Designing a minibinder for a plant lipid-transfer protein

The chemical problem at this site was how to grip a largely helical surface with very little charge, where glycines and alanines lay among larger nonpolar side chains, a few polar groups and an arginine. The target was the non-specific lipid-transfer protein of Gerbera hybrida, and the binder was a helical protein of 66 residues.

Target sequence: ISCGQVTSGLVPCFGYLAAGGPVPPACCNGVRGLNNAAKTTPDRQTACGCLKGILAANTRINLNNANSLPGKCGISIGYKITPNIDCSKIH

Starting binder: NKVYKEIKKFLKKLKKKYEGKSKSAAAIADIFWDLFDFLVKKLGLSEKEAVKYIKLFKKDLKKIAQ

The predicted pose of the binder on its target:
Amino acid sequence: ISCGQVTSGLVPCFGYLAAGGPVPPACCNGVRGLNNAAKTTPDRQTACGCLKGILAANTRINLNNANSLPGKCGISIGYKITPNIDCSKIH
Amino acid sequence: NKVYKEIKKFLKKLKKKYEGKSKSAAAIADIFWDLFDFLVKKLGLSEKEAVKYIKLFKKDLKKIAQ
Repeated sequence: ISCGQVTSGLVPCFGYLAAGGPVPPACCNGVRGLNNAAKTTPDRQTACGCLKGILAANTRINLNNANSLPGKCGISIGYKITPNIDCSKIH
Repeated sequence: NKVYKEIKKFLKKLKKKYEGKSKSAAAIADIFWDLFDFLVKKLGLSEKEAVKYIKLFKKDLKKIAQ
């Protein structure tokens, strides 16, 4: 799994992540696809690192929207999305 | 057709903007976000249409991010 893969899967979510509102079905499909692709602990840690880097530099993303997104898609990732995530503790 | 031409022009600007820069997760996200914003805000496309075009140019965007 790569950060290009993570970002490209989340493109349908960009409007929601920035402005809130209804989550498009394509967004949840992307979230589900990435969740399914990240099957191993290293995969999940890599995906976490990608999200952390994206949040650290990207001012377009509302953190409340980002944290609400997995639940709105019926998916649990088991950690809070913040710029300060310790991705090495993700299993 | 006109959208394809505008995207090609915009991708040239993105290549120049990110030339020689770090290929961090932040840079990758900014490249995809820049095109998304261009399509929706400048060209007036719906978000669904913007997503379709971004998928068509996915390989080009990834090359900029490499």

Structures and outcomes alike were computed, and no assay stood behind any of them.

At the start, the binder's helix 2 laid I28, A29, F32, W33 and F36 across a target patch that included T7, V11, F14, I54 and I61, while its D34 and D37 formed salt bridges with target R60. From helix 3, binder V51 and I54 met target V11. A script chose the substitutions, and each mutant was built on the best design so far, the incumbent.

The first mutant combined W33F and F36W in helix 2. Binder W33 had touched target F14, L17, A18, R60 and I61, and binder F36 had touched target F14. Benchmarked against the starting design, the mutant ranked slightly higher for predicted binding and became the incumbent. The smaller F33 gave up target L17 and A18, W36 stayed on target F14, and binder D30 gained a backbone hydrogen bond with target R60. Exchanging the ring sizes may have seated the helix a little better, though neither substitution was tested alone.

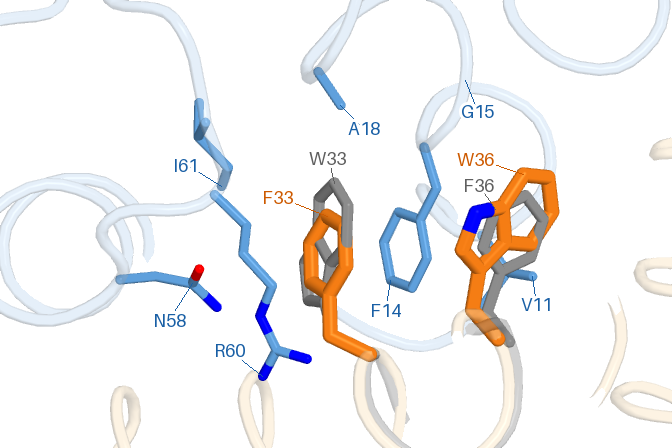
W33F and F36W near target F14, A18, R60 and I61, with old side chains in gray, new ones in orange and target residues in blue. Throughout, dashed lines are the polar contacts of just the one model drawn; the description keeps to bonds found in a majority of the models.

A29F replaced a helix 2 alanine that had rested against target I54. In this mutant, the modelled interaction with the target was slightly strengthened, and F29 was kept. The ring reached target F14, I54, N58 and I61, although its binder neighbours A26, I28 and D30 lost contacts. It probably filled nonpolar space that a methyl group could not, at some cost to the packing nearby.

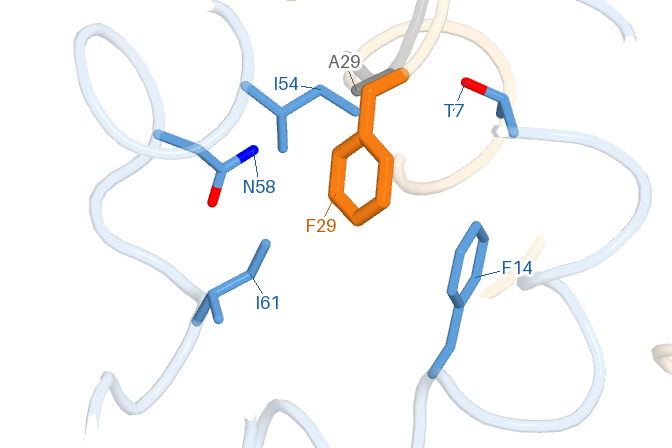
A29F among target T7, F14, I54, N58 and I61.

W36I in helix 2 came with V51I and K58N in helix 3. W36 had lain over target F14 and G15, V51 had met target V11 and P12, and K58 had grazed target S8. I'd call this mutant a heavy loser for predicted binding, and the incumbent stood. The binder could no longer be placed with confidence, so there were no contacts to explain the loss or divide the blame.

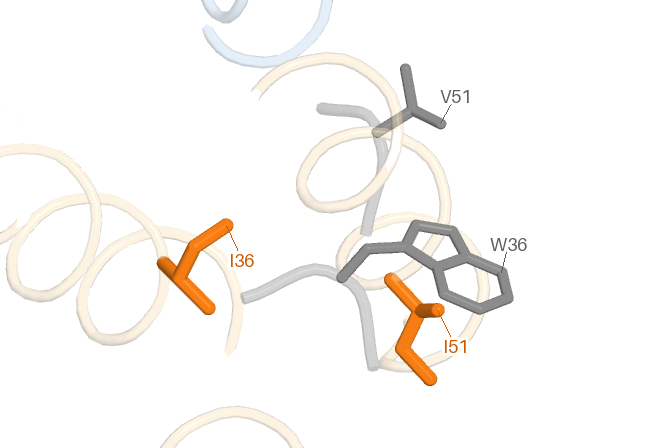
W36I and V51I, with the old binder superimposed on the new pose.

I28L and W36K both fell in helix 2, where I28 had touched target T7 and W36 had covered target F14 and G15. Against the incumbent, this mutant ranked far lower for predicted binding and was dropped. L28 only brushed target G4 and T7, and K36 kept target F14 but lost G15. Glycine leaves the backbone exposed for a flat ring to lie on, so a flexible, charged lysine was plausibly a poor replacement for tryptophan, although the pairing left that unproven.

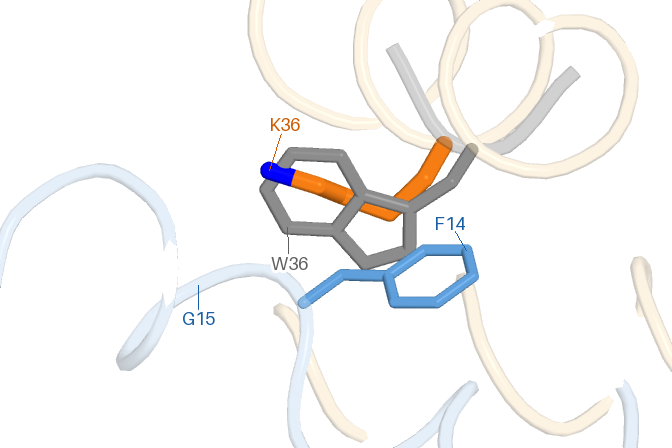
W36K beside target F14 and G15.

Next came F29D and V51S. Binder F29 had contacted target F14, I54, N58 and I61, and binder V51 had sat on target V11 and P12. In this mutant, the computed interaction was greatly weakened, and neither substitution was kept. No reliable arrangement of the complex emerged. Burying a carboxylate or a hydroxyl without a partner means paying to strip away its water, and either substitution may have incurred that cost.

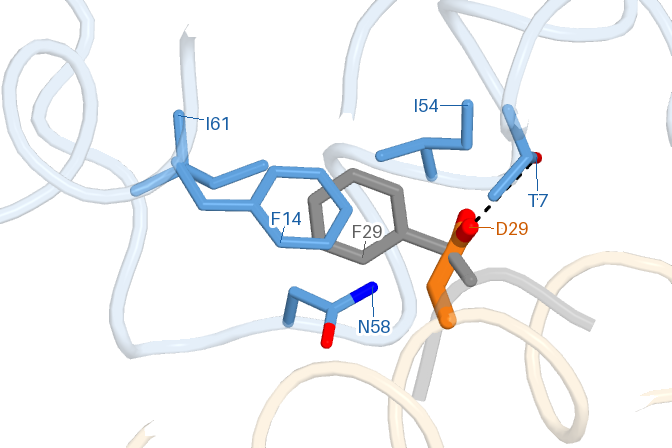
F29D with target T7, F14, I54, N58 and I61.

A25K, in the loop before helix 2, was paired with K55F in helix 3. A25 had touched target C3 and C50, whereas K55 had made no lasting contact. I'd call the pair a winner for predicted binding, and both were carried forward. K25 retained target C3, F55 settled on target S8 and V11, and binder F29 extended its reach to target T7 and L10. The gain could have come from the new ring or from a reseating of helix 2, and the two substitutions were not separated.

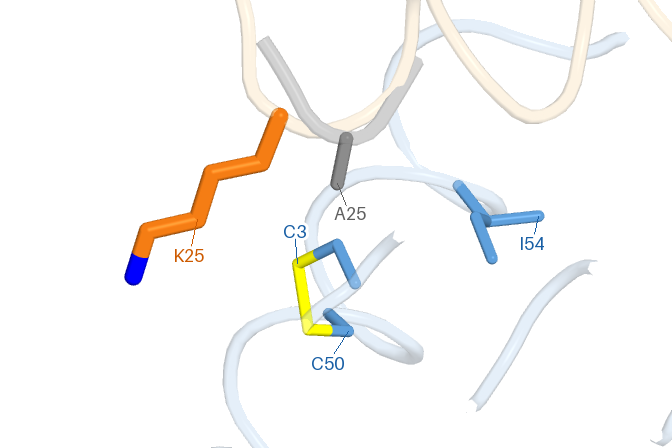
A25K near target C3, C50 and I54.

A26L and F32M changed helix 2, where A26 had lain against target G53 and I54, and F32 against target T7, V11 and F14. Benchmarked against the incumbent, the mutant ranked lower for expected binding and was set aside. L26 found target C3, C50 and G53, but M32 held only target F14, and binder K25 and I28 both left target C3. Methionine may have lacked the breadth of the ring, or the leucine may have displaced its neighbours.

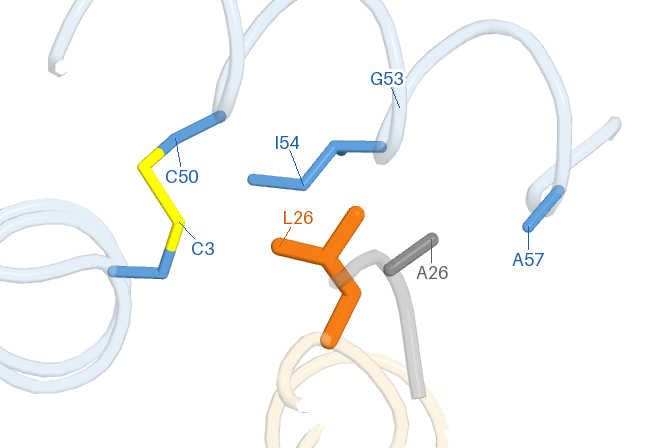
A26L with target C3, C50, G53, I54 and A57.

I28P and W36M were tried in the same helix. I28 had by then been touching target C3 and G4, and W36 still lay on target F14 and G15. The predicted interaction was severely weakened in this mutant, leaving the incumbent in place. Its position on the target was too uncertain for contacts to be read. Proline lacks the backbone NH that a helix uses for hydrogen bonding, and methionine removed a flat aromatic surface, so either was a plausible cause.

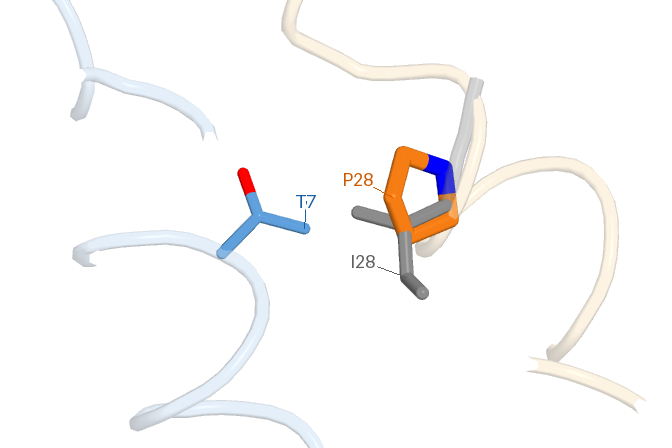
I28P near target T7, with the old binder overlaid on the new pose.

Another mutant joined F33Y in helix 2 to E47T and F55Q in helix 3. F33 had pressed on target F14, R60 and I61, E47 had skimmed target G15, and F55 had covered target S8 and V11. I'd call it a loser for predicted binding by a wide margin, and it was discarded. Y33 formed a hydrogen bond to the backbone of target F14 but lost target I61, while T47 and Q55 had no stable contacts. Binder F29 also slipped off target L10. The added hydroxyl may have disturbed more packing than its hydrogen bond repaid, though the other substitutions could have contributed.

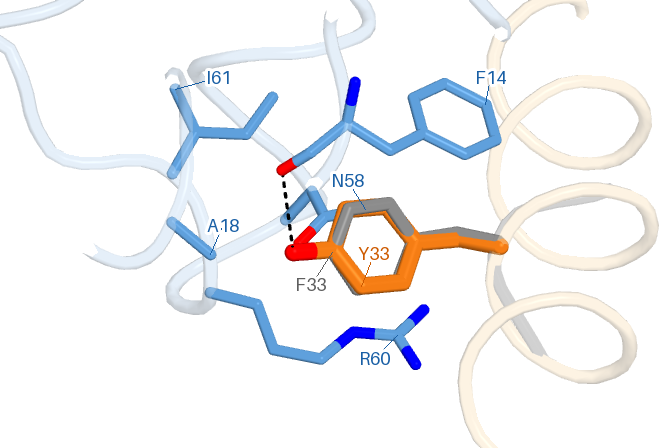
F33Y among target F14, A18, N58, R60 and I61.

F32L was made alone, at the helix 2 position whose ring had spanned target T7, V11 and F14. Set against the incumbent, it ranked far lower for computed binding, so F32 stayed. Leucine reached only target F14, and new contacts from binder D30 and F33 did not compensate. Methionine had shown the same shrunken footprint, which suggested that hydrophobicity was insufficient here and that the broad ring was needed to bridge successive turns of the target helix.

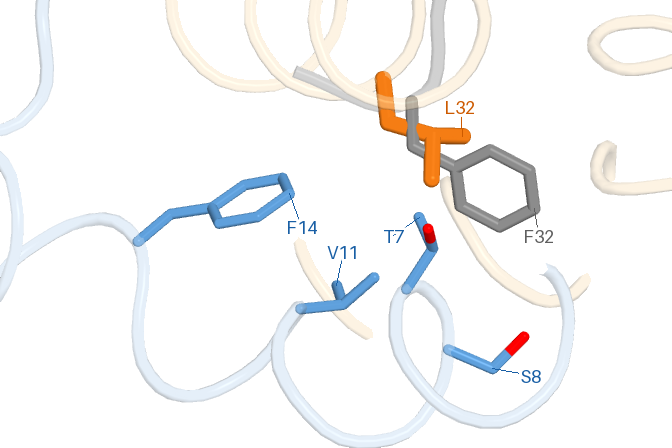
F32L facing target T7, S8, V11 and F14.

A26N and F29T lay near the start of helix 2. A26 had touched target G53 and I54, and F29 had nestled among target T7, L10, F14, I54 and I61. In this mutant, the modelled interaction was much weakened, and the incumbent remained. N26 made a hydrogen bond to the backbone of target G53 and T29 made one to target T7, but of the ring's packing only that with target I54 survived. Such bonds largely replace bonds to water, and they probably could not make up for the lost nonpolar burial.

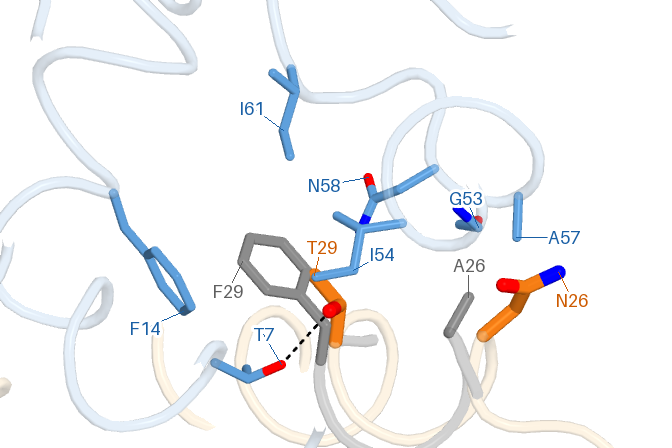
F29T and A26N with target T7, F14, G53, I54, A57 and I61.

F29Y and D30Y altered adjacent helix 2 residues. F29 had occupied that same pocket, and D30 had been hydrogen bonded to target N58. I'd call this pair a loser for expected binding, and it was not kept. Y29 preserved most of the ring's contacts but lost target T7. Y30 lay against target I54, A57 and N58 and bonded to the backbone of target G53 and I54. These ample contacts did not readily explain the decline, although a hydroxyl in a mostly nonpolar pocket was one possible cost.

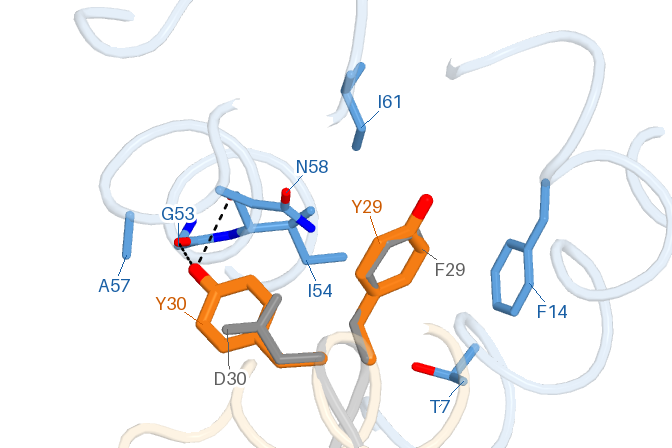
F29Y and D30Y near target T7, F14, G53, I54, A57 and N58.

A26G, I28L and D30E in helix 2 arrived with K48E in helix 3. A26 had touched target G53 and I54, I28 had touched target C3 and G4, D30 had bonded to target N58, and K48 had lacked a regular partner. Compared with the incumbent, the mutant ranked slightly higher for predicted binding, and all four substitutions were adopted. G26 made only glancing contacts, L28 moved onto target T7, and E48 remained unengaged. E30 lay against target A57, formed hydrogen bonds with target N58 and made a salt bridge with target R60. Glutamate's longer reach may have suited this polar loop, but its contribution was not isolated.

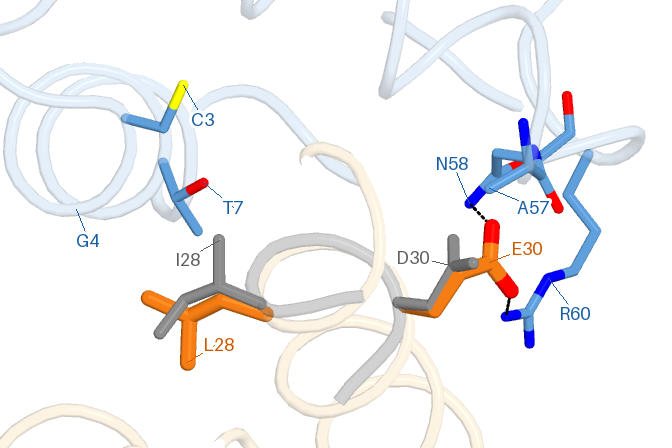
D30E and I28L with target C3, G4, T7, A57, N58 and R60.

G20T in a binder loop, A27M in helix 2 and I54V in helix 3 were made together. Only binder I54 had been in steady contact, with target V11 and F14. In this mutant, the predicted interaction was strengthened, and it became the incumbent. T20 and M27 made no persistent contacts, V54 kept only target V11, and binder F55 gained target P12. The smaller valine might have let helix 3 settle differently, but the contacts gave no clear explanation.

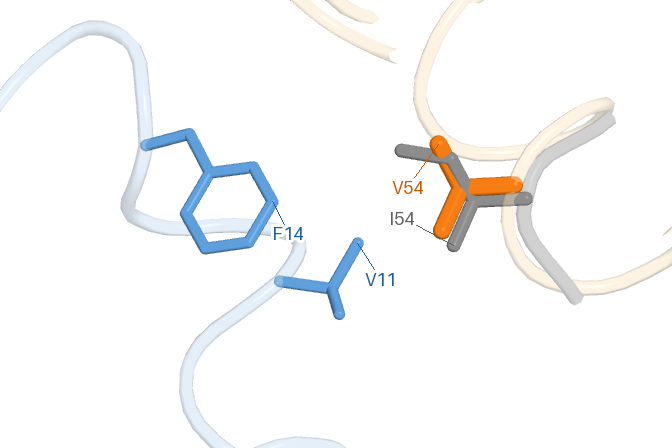
Binder substitution I54V beside target V11 and F14.

F55V replaced the helix 3 ring that had covered target S8, V11 and P12. I'd call it about neutral for predicted binding, and the incumbent kept F55. The valine made no consistent contact, while binder E30 gained a hydrogen bond to the backbone of target N58. The ring thus seemed dispensable in this background, a reminder that a visible contact need not contribute much.

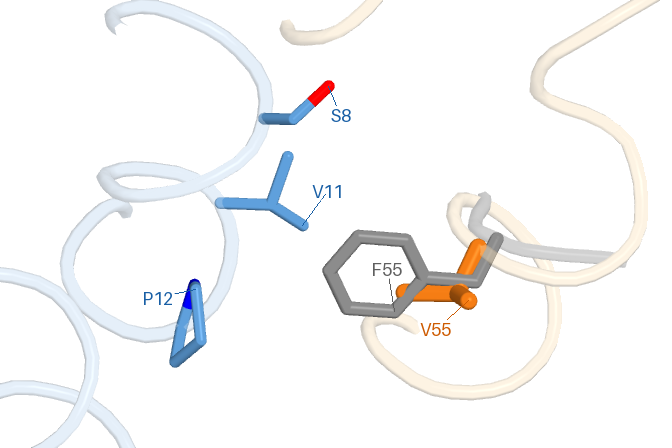
F55V near target S8, V11 and P12.

The best design was therefore the incumbent established by G20T, A27M and I54V, which also carried A25K, A26G, I28L, A29F, D30E, W33F, F36W, K48E and K55F. It ranked far above the start for predicted binding, and its interface was modelled with confidence.

Final binder: NKVYKEIKKFLKKLKKKYETKSKSKGMLFEIFFDLWDFLVKKLGLSEEEAVKYVFLFKKDLKKIAQ

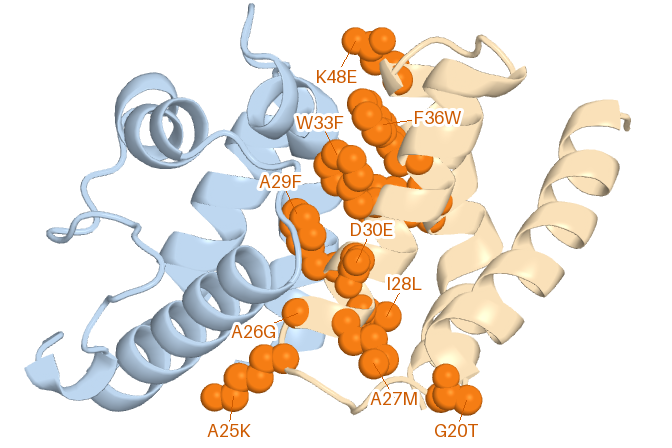
The whole final complex, with the target in pale blue, the binder in pale orange and side chains that differ from the start as orange spheres.

The predictions favored an aromatic face on binder helix 2, with F29, F32, F33 and W36 gathered around target F14. Single substitutions supported phenylalanine strongly over leucine at 32, and slightly over alanine at 29. The case for phenylalanine at 33 and a large ring at 36 rested on combined substitutions, although every mutant that removed the ring at 36 fared far worse, and the later acceptance of I28L pointed to W36K as the harmful half of that pair.

Around this core, the favored design placed binder L28 on target T7 and the valines at 51 and 54 on target V11, while position 55 accepted either phenylalanine or valine. Acidic side chains suited the edge near target R60, with the cautions that binder D34 kept its salt bridge but was never varied, and that the contacts of E30 did not persist in the final model. The predictions argued against aliphatic replacements at 32 and, less directly, against polar groups at 29 or 33, loss of the ring at 36 and proline within helix 2. Where new hydrogen bonds came at the expense of the core's aromatic packing, they favored keeping the packing.